Scientist: The target is a putative glutathione S-transferase: MVSRGAERLLRAPGRSGTQAGTTTDEEGAVQIWGRGNSTNVRKVLWCAAELGLAYEHVNAGGAFGLVNEPAYRAMNPNGLVPCLKDGDLVLWESNVIVRYLARQYGQEPFAPKDAKAWAGADKWMDWASLSFGAPFRDVFWNLVRLPPEQRNMAEVARGTEQCARLMTLADAALAETPYLSGRDLGIGDIPLGCIAYGWFSMPIERPELPHLAAWYARLTERPAFQSAVMTPLT

The starting nanobody, numbered sequentially along its chain, is: EVQLVESGGGLVQPGRSLTLSCAASGFDLSYYGVGWYRQAPGKQRELVAAIEFGTTGYADSVKGRFTISRDNAKNSIYLQMNSLRPEDTALYYCAAVEPDESDPQYWGQGTQVTVSS

Folding the sequences together gives this model.
């Protein structure tokens, strides 16, 4: 079903997504397209790393191009990253990819079997992506992507305030459980964890949110988070 | 006014080396991703090498022979081409991608590289 046109995609030198364990090795290796400095790509790479999944990471988007080529558009008609291929499955939407990886390759507690437990973790995924979308982008775009002379600091102030209100809600939930997913790291932590890396790394004024900070500190101790998420903020 | 200007092309014998340069003016290249593309006669333009904030990528056909690098102080990007082959003959373009875009927005005029005996 999915074209092998992805063979034309540039590969990051010296990068390996291969992990020992529960993965397919050869033709069936999971392939993930997207430049690693995309917050949405970070979600997928972090999830794959937490699962010990062997994968091939192919740079795409930004300077690496590819996303407007016919072969890529046949996989992801939106021309965006990330995109995943797993055997004959081609999938886009970063949260959908995380859910897929968790269901296909995950185990409890990361990927709950119980529908209520799954839903309780899963709601945080859409909440993070939908609620932080515009305000987080406003801050990140100005402070990370734009040259200093093009920055709109009023936009940064508004975005920071909106993000702070959302982080306050997450902090309240994290007062009750150590992870958004519950007692243990799960799918519900993936989207906000990637946003939190930007939140704690950017030069912004942050309220004191001790449960959020403790949660983030726990994430930063994880090798998978370090390797997939804690790359230079660019 | 934004400009990219390539230089360093020419006629060389197989097995020899060339260095292409791309100088940017009108903007700070350090906030952009940069790629080198090439277009051989009768073929589609292809990405040869890219650099984005220290991460590099190469087409399989040039991996191990070509090296992209960036000098932010000179607002310039380079392509070191070693062990050149006749199939590397092409018009080489430097291209820059604005932050958060997926297609190059700025292109140079191209510099011709011809590899023949």

Colleague: All structures and outcomes here are computed predictions, with no experimental check.

Scientist: What does Pro99Glu do in the binder's CDR3?

Colleague: It gives a poorer predicted binder, so the starting design remains the parent. Pro99 rests against target Trp141 and Arg145, while the mutant has no reliable placement on the target. Glutamate might seem suited to a nearby arginine, but proline's compact ring and restricted backbone probably matter more.

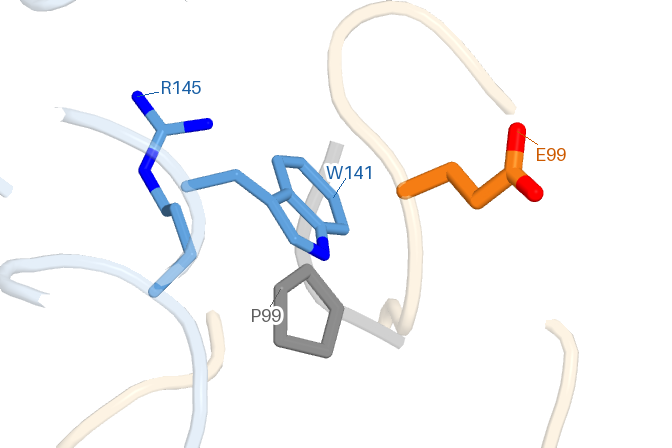
Pro99Glu is shown with the old side chain in gray, the new one in orange, and target Trp141 and Arg145 in blue. Throughout, dashed lines are the polar contacts of just the one model drawn; the text counts only contacts that most of the models share.

Scientist: How about Ala50Leu/Ile51Val in CDR2?

Colleague: This mutant is also a poorer predicted binder. Ala50 sits against target Ala63 and Phe64, whereas Ile51 only grazes Ala63. The mutant's pose is uncertain. Leucine may crowd a spot that suits a methyl group, though the two substitutions cannot be separated.

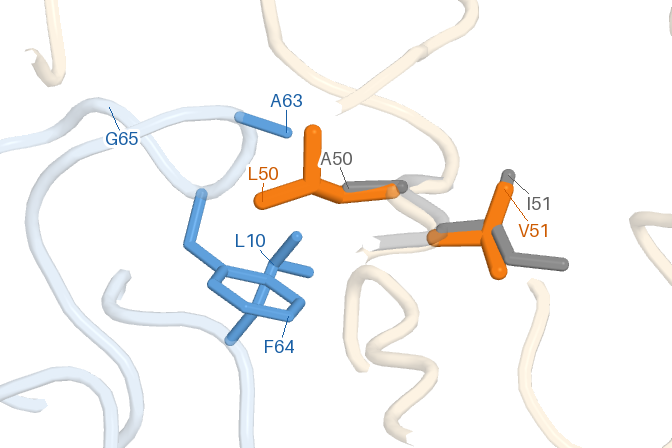
Ala50Leu/Ile51Val is overlaid on the parent's pose near target Leu10, Ala63 and Phe64.

Scientist: And Phe53Gln, in the same loop?

Colleague: Predicted binding is about unchanged, and the parent stays. Phe53 lies against target Thr234. Glutamine keeps that contact and adds a backbone hydrogen bond to it, with no net benefit. The aromatic ring appears dispensable.

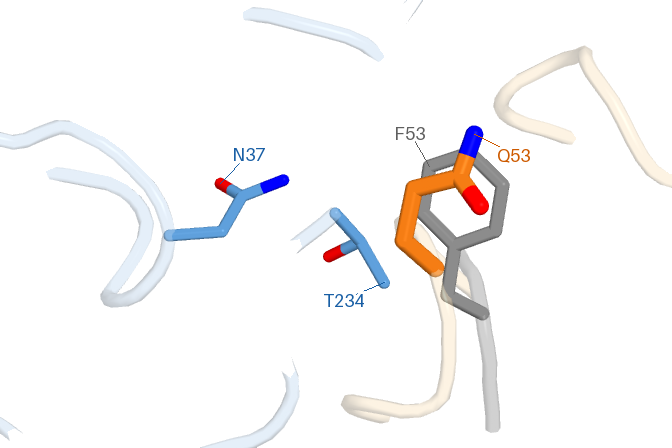
Phe53Gln is shown beside target Asn37 and Thr234.

Scientist: What happens with Tyr31Trp/Gly57Met?

Colleague: The pair makes a poorer predicted binder. In CDR1, Tyr31 leans on target Leu146, Pro147 and Pro148, while Gly57 in CDR2 skims target Leu10, Arg11, Pro13 and Phe64. Both substitutions add bulk and either could spoil the fit, but there is no dependable pose to show how.

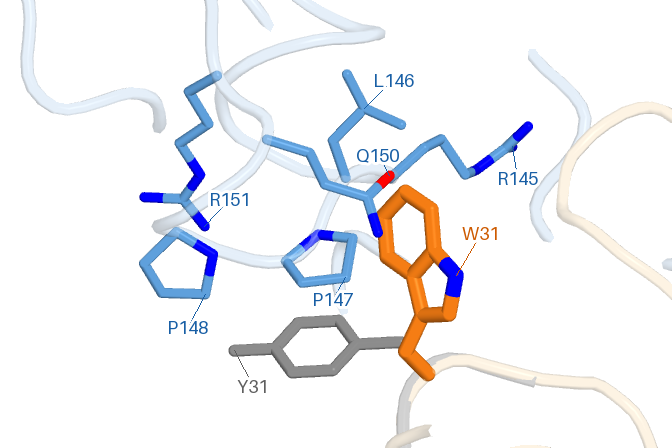
Tyr31Trp is overlaid on the parent's pose near target Leu146, Pro147 and Pro148.

Scientist: What about Tyr31Asp/Glu52Thr?

Colleague: It is a poorer predicted binder, with no settled pose. In the parent's CDR2, Glu52 hydrogen-bonds to the backbone of target Ala63 and lies against Ala63 and Phe64. Threonine may be too short to do the same, and aspartate at 31 puts a charge where a ring meets nonpolar residues. Either could be responsible.

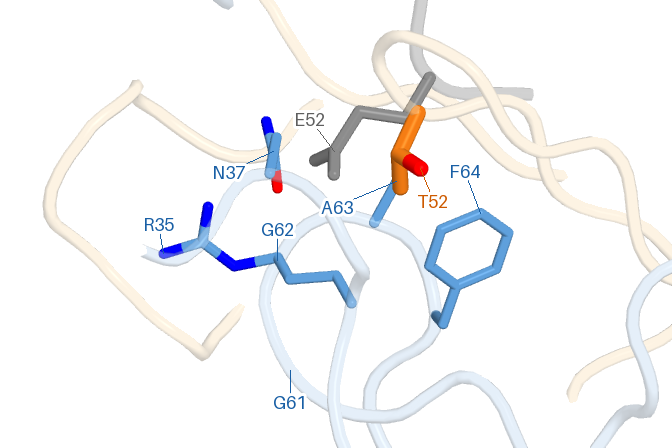
Glu52Thr is overlaid on the parent's pose near target Arg35, Ala63 and Phe64.

Scientist: And Tyr31His/Glu52Thr?

Colleague: Again the result is a poorer predicted binder, and the starting design is still the parent. Histidine keeps a ring at 31, yet this mutant cannot be placed reliably either. Suspicion falls on the shared Glu52Thr, although both mutants also lose the tyrosine.

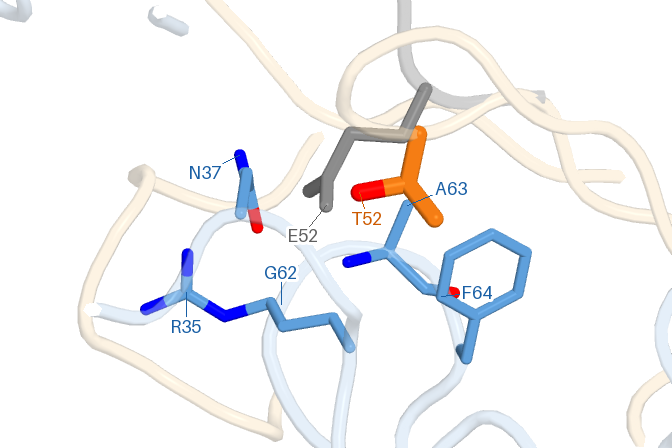
Glu52Thr is superimposed on the parent's pose beside target Gly62, Ala63 and Phe64.

Scientist: How does Thr55Asp/Ser102Asn fare?

Colleague: It is a far better predicted binder and becomes the parent. In CDR3, Ser102 only brushes target Gly62, Gly65, Val67 and Asn68, whereas Asn102 hydrogen-bonds to the Gly62 backbone and rests on Val67. In CDR2, Asp55 keeps threonine's contact with target Phe64. Binder Tyr31 loses its contact with target Pro148. The longer amide plausibly reaches a backbone that serine cannot, but neither substitution can take the credit alone.

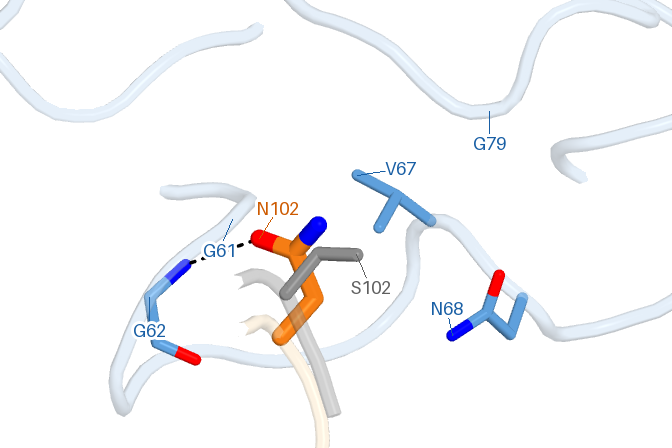
Ser102Asn is shown with target Gly62, Val67 and Asn68.

Scientist: On that parent, what does Glu52Tyr do?

Colleague: It yields a far poorer predicted binder. Here Glu52 lies against target Arg35 and Phe64 and hydrogen-bonds to the Ala63 backbone. With tyrosine, no trustworthy pose emerges. A flexible acid probably suits this spot beside an arginine better than a bulky, neutral ring.

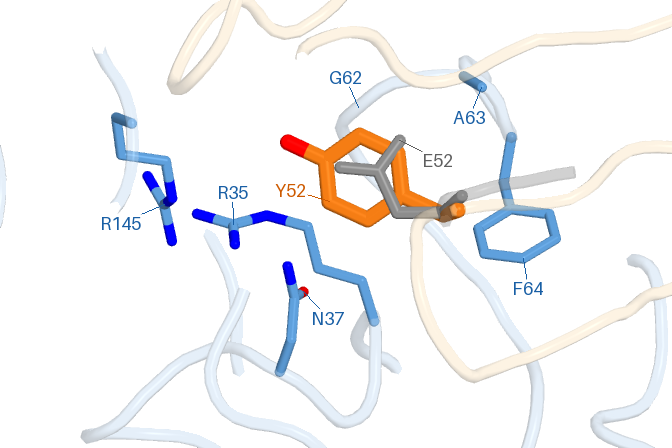
Glu52Tyr is shown among target Arg35, Ala63 and Phe64.

Scientist: What comes of Tyr58Trp/Pro99Trp?

Colleague: That mutant is a far poorer predicted binder. Tyr58 in CDR2 hardly reaches target Leu9, and Trp58 makes no consistent contact. Trp99 meets target Trp141 and Arg145, as proline does. Elsewhere, binder Tyr37 and Asp55 gain hydrogen bonds to the backbones of target Ala63 and Gly36, respectively, and binder Asp103 settles against target Asn68. However, Asn102 loses its bond to target Gly62. The added bulk may shift the interface in a way the new contacts cannot repay, though which tryptophan matters is unresolved.

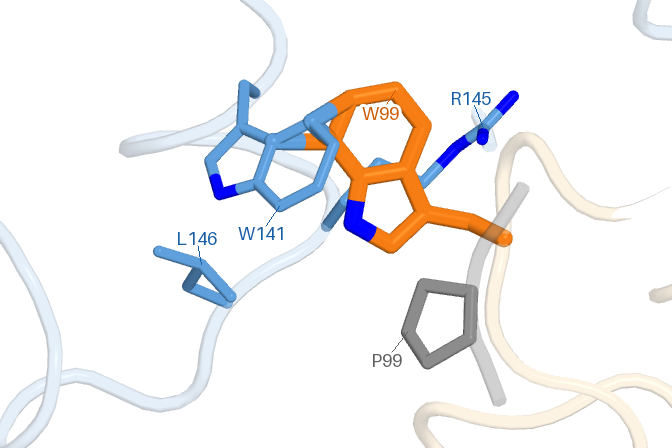
Pro99Trp is shown beside target Trp141, Arg145 and Leu146.

Scientist: How about Tyr31Thr/Glu52Asp?

Colleague: This too is a far poorer predicted binder, and its placement is uncertain. Aspartate keeps the charge but may fall short of the target's Ala63 backbone, while threonine offers less surface than tyrosine to target Leu146 and Pro147. Either loss could account for it.

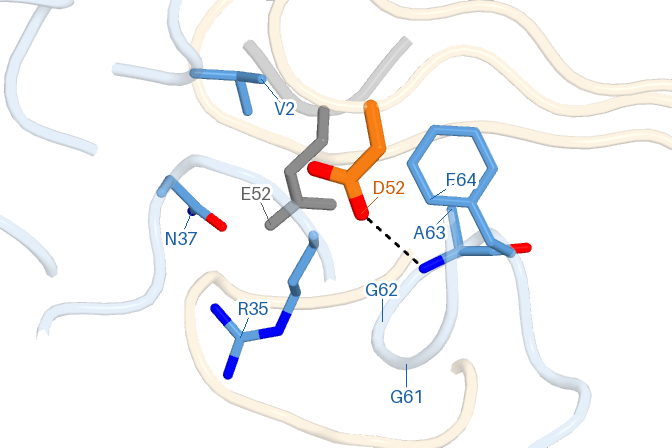
Glu52Asp is shown with target Arg35, Asn37, Ala63 and Phe64.

Scientist: What does Val97Leu do in CDR3?

Colleague: It makes a far poorer predicted binder. Val97 touches target Ala63, leucine touches both Gly62 and Ala63, and binder Tyr31 regains target Pro148. These contacts do not explain the drop. Valine's smaller, beta-branched shape may support the loop better, but that is conjecture.

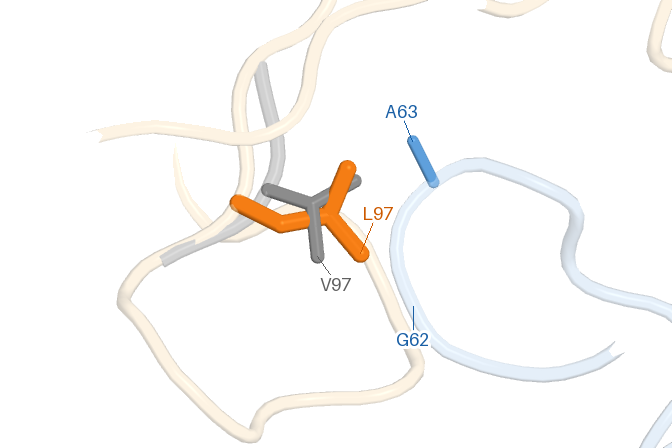
Val97Leu is shown next to target Gly62 and Ala63.

Scientist: And Glu52Arg?

Colleague: The mutant is a far poorer predicted binder, so the parent is unchanged. It has no reliable pose. Arginine replaces the acid that bonds to the target's Ala63 backbone and would bring a positive charge close to target Arg35, so repulsion and crowding are both plausible.

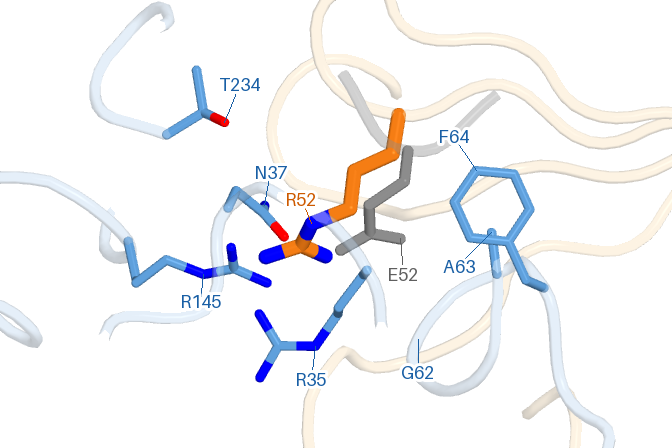
Glu52Arg is overlaid on the parent's pose near target Arg35, Ala63 and Phe64.

Scientist: What about Asp103Glu in CDR3?

Colleague: It gives a better predicted binder and is carried forward into the parent. Asp103 hydrogen-bonds to target Asn68, whereas Glu103 only grazes Gly62 and Asn68, so the local contacts do not explain the gain. Binder Glu52 does acquire a hydrogen bond to target Asn37, which suggests an indirect effect on how the nanobody sits.

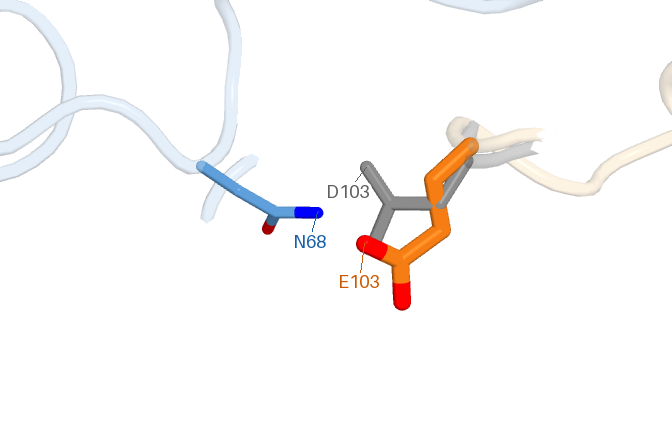
Asp103Glu is shown beside target Asn68.

Scientist: How does Glu52Gly/Val97Met compare with that parent?

Colleague: It is a far poorer predicted binder and cannot be placed with confidence. Glycine removes a side chain that lies against target Arg35, Gly62 and Phe64 and hydrogen-bonds to Asn37 and the Ala63 backbone. Methionine lengthens another residue facing Ala63. Both positions are sensitive to single substitutions, so both may contribute.

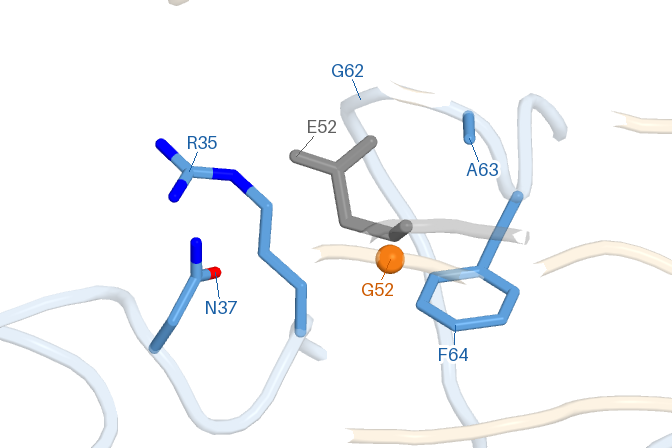
Glu52Gly is shown with target Arg35, Asn37, Gly62, Ala63 and Phe64.

Scientist: What happens with Phe53Gly?

Colleague: This mutant is a better predicted binder and becomes the parent. Phe53 rests on target Thr234, while glycine makes only glancing contact with Asn37 and Thr234. Less contact does not explain a gain. Since glutamine makes little difference in the earlier parent, glycine may help by freeing the backbone or clearing space next to binder Glu52.

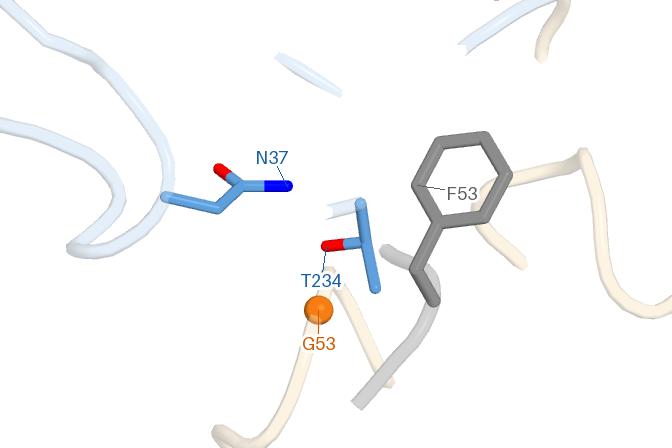
Phe53Gly is shown near target Asn37 and Thr234.

Scientist: Which design is best overall?

Colleague: The one carrying Phe53Gly/Thr55Asp/Ser102Asn/Asp103Glu is a far better predicted binder than the start, with a confidently modelled interface. Its sequence is: EVQLVESGGGLVQPGRSLTLSCAASGFDLSYYGVGWYRQAPGKQRELVAAIEGGDTGYADSVKGRFTISRDNAKNSIYLQMNSLRPEDTALYYCAAVEPDENEPQYWGQGTQVTVSS

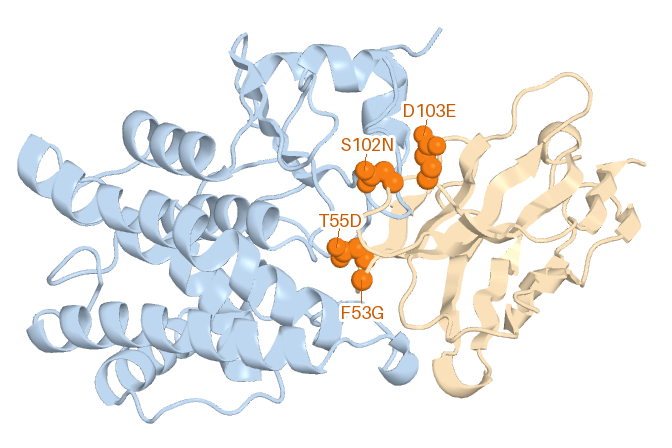
The whole complex shows the target in pale blue and the binder in pale orange, with side chains that differ from the start as orange spheres.

Scientist: So what does this target want from a binder?

Colleague: The predictions favor a close fit around the target loop at Gly62, Ala63 and Phe64. Binder Glu52 is central, with an acid long enough to lie by target Arg35 and hydrogen-bond to Asn37 and the Ala63 backbone. Binder Leu47, Ala50 and Val97 supply nonpolar contact with that loop, and Asn102 bonds to its backbone.

They also favor acids facing the target's arginines. In the best design, binder Asp55 forms a salt bridge with Arg15, and binder Asp100, which is never varied, pairs with Arg35, Arg137 and Arg145. Rings cover the neighboring surface, with binder Pro99 on target Trp141 and Arg145, and Tyr31 on target Leu146 and Pro147. Glu103 hydrogen-bonds to target Asn68 in this design, and the backbones of binder Thr56 and Ala59 bond to target Asn59 and Leu9, respectively. At 53, glycine is preferred.

The clearest things to avoid are tyrosine or arginine at 52, leucine at 97 and glutamate at 99. Replacing Tyr31 or adding bulk at 50, 57 or 58 also looks unfavorable in the predictions, though that evidence comes only from paired substitutions.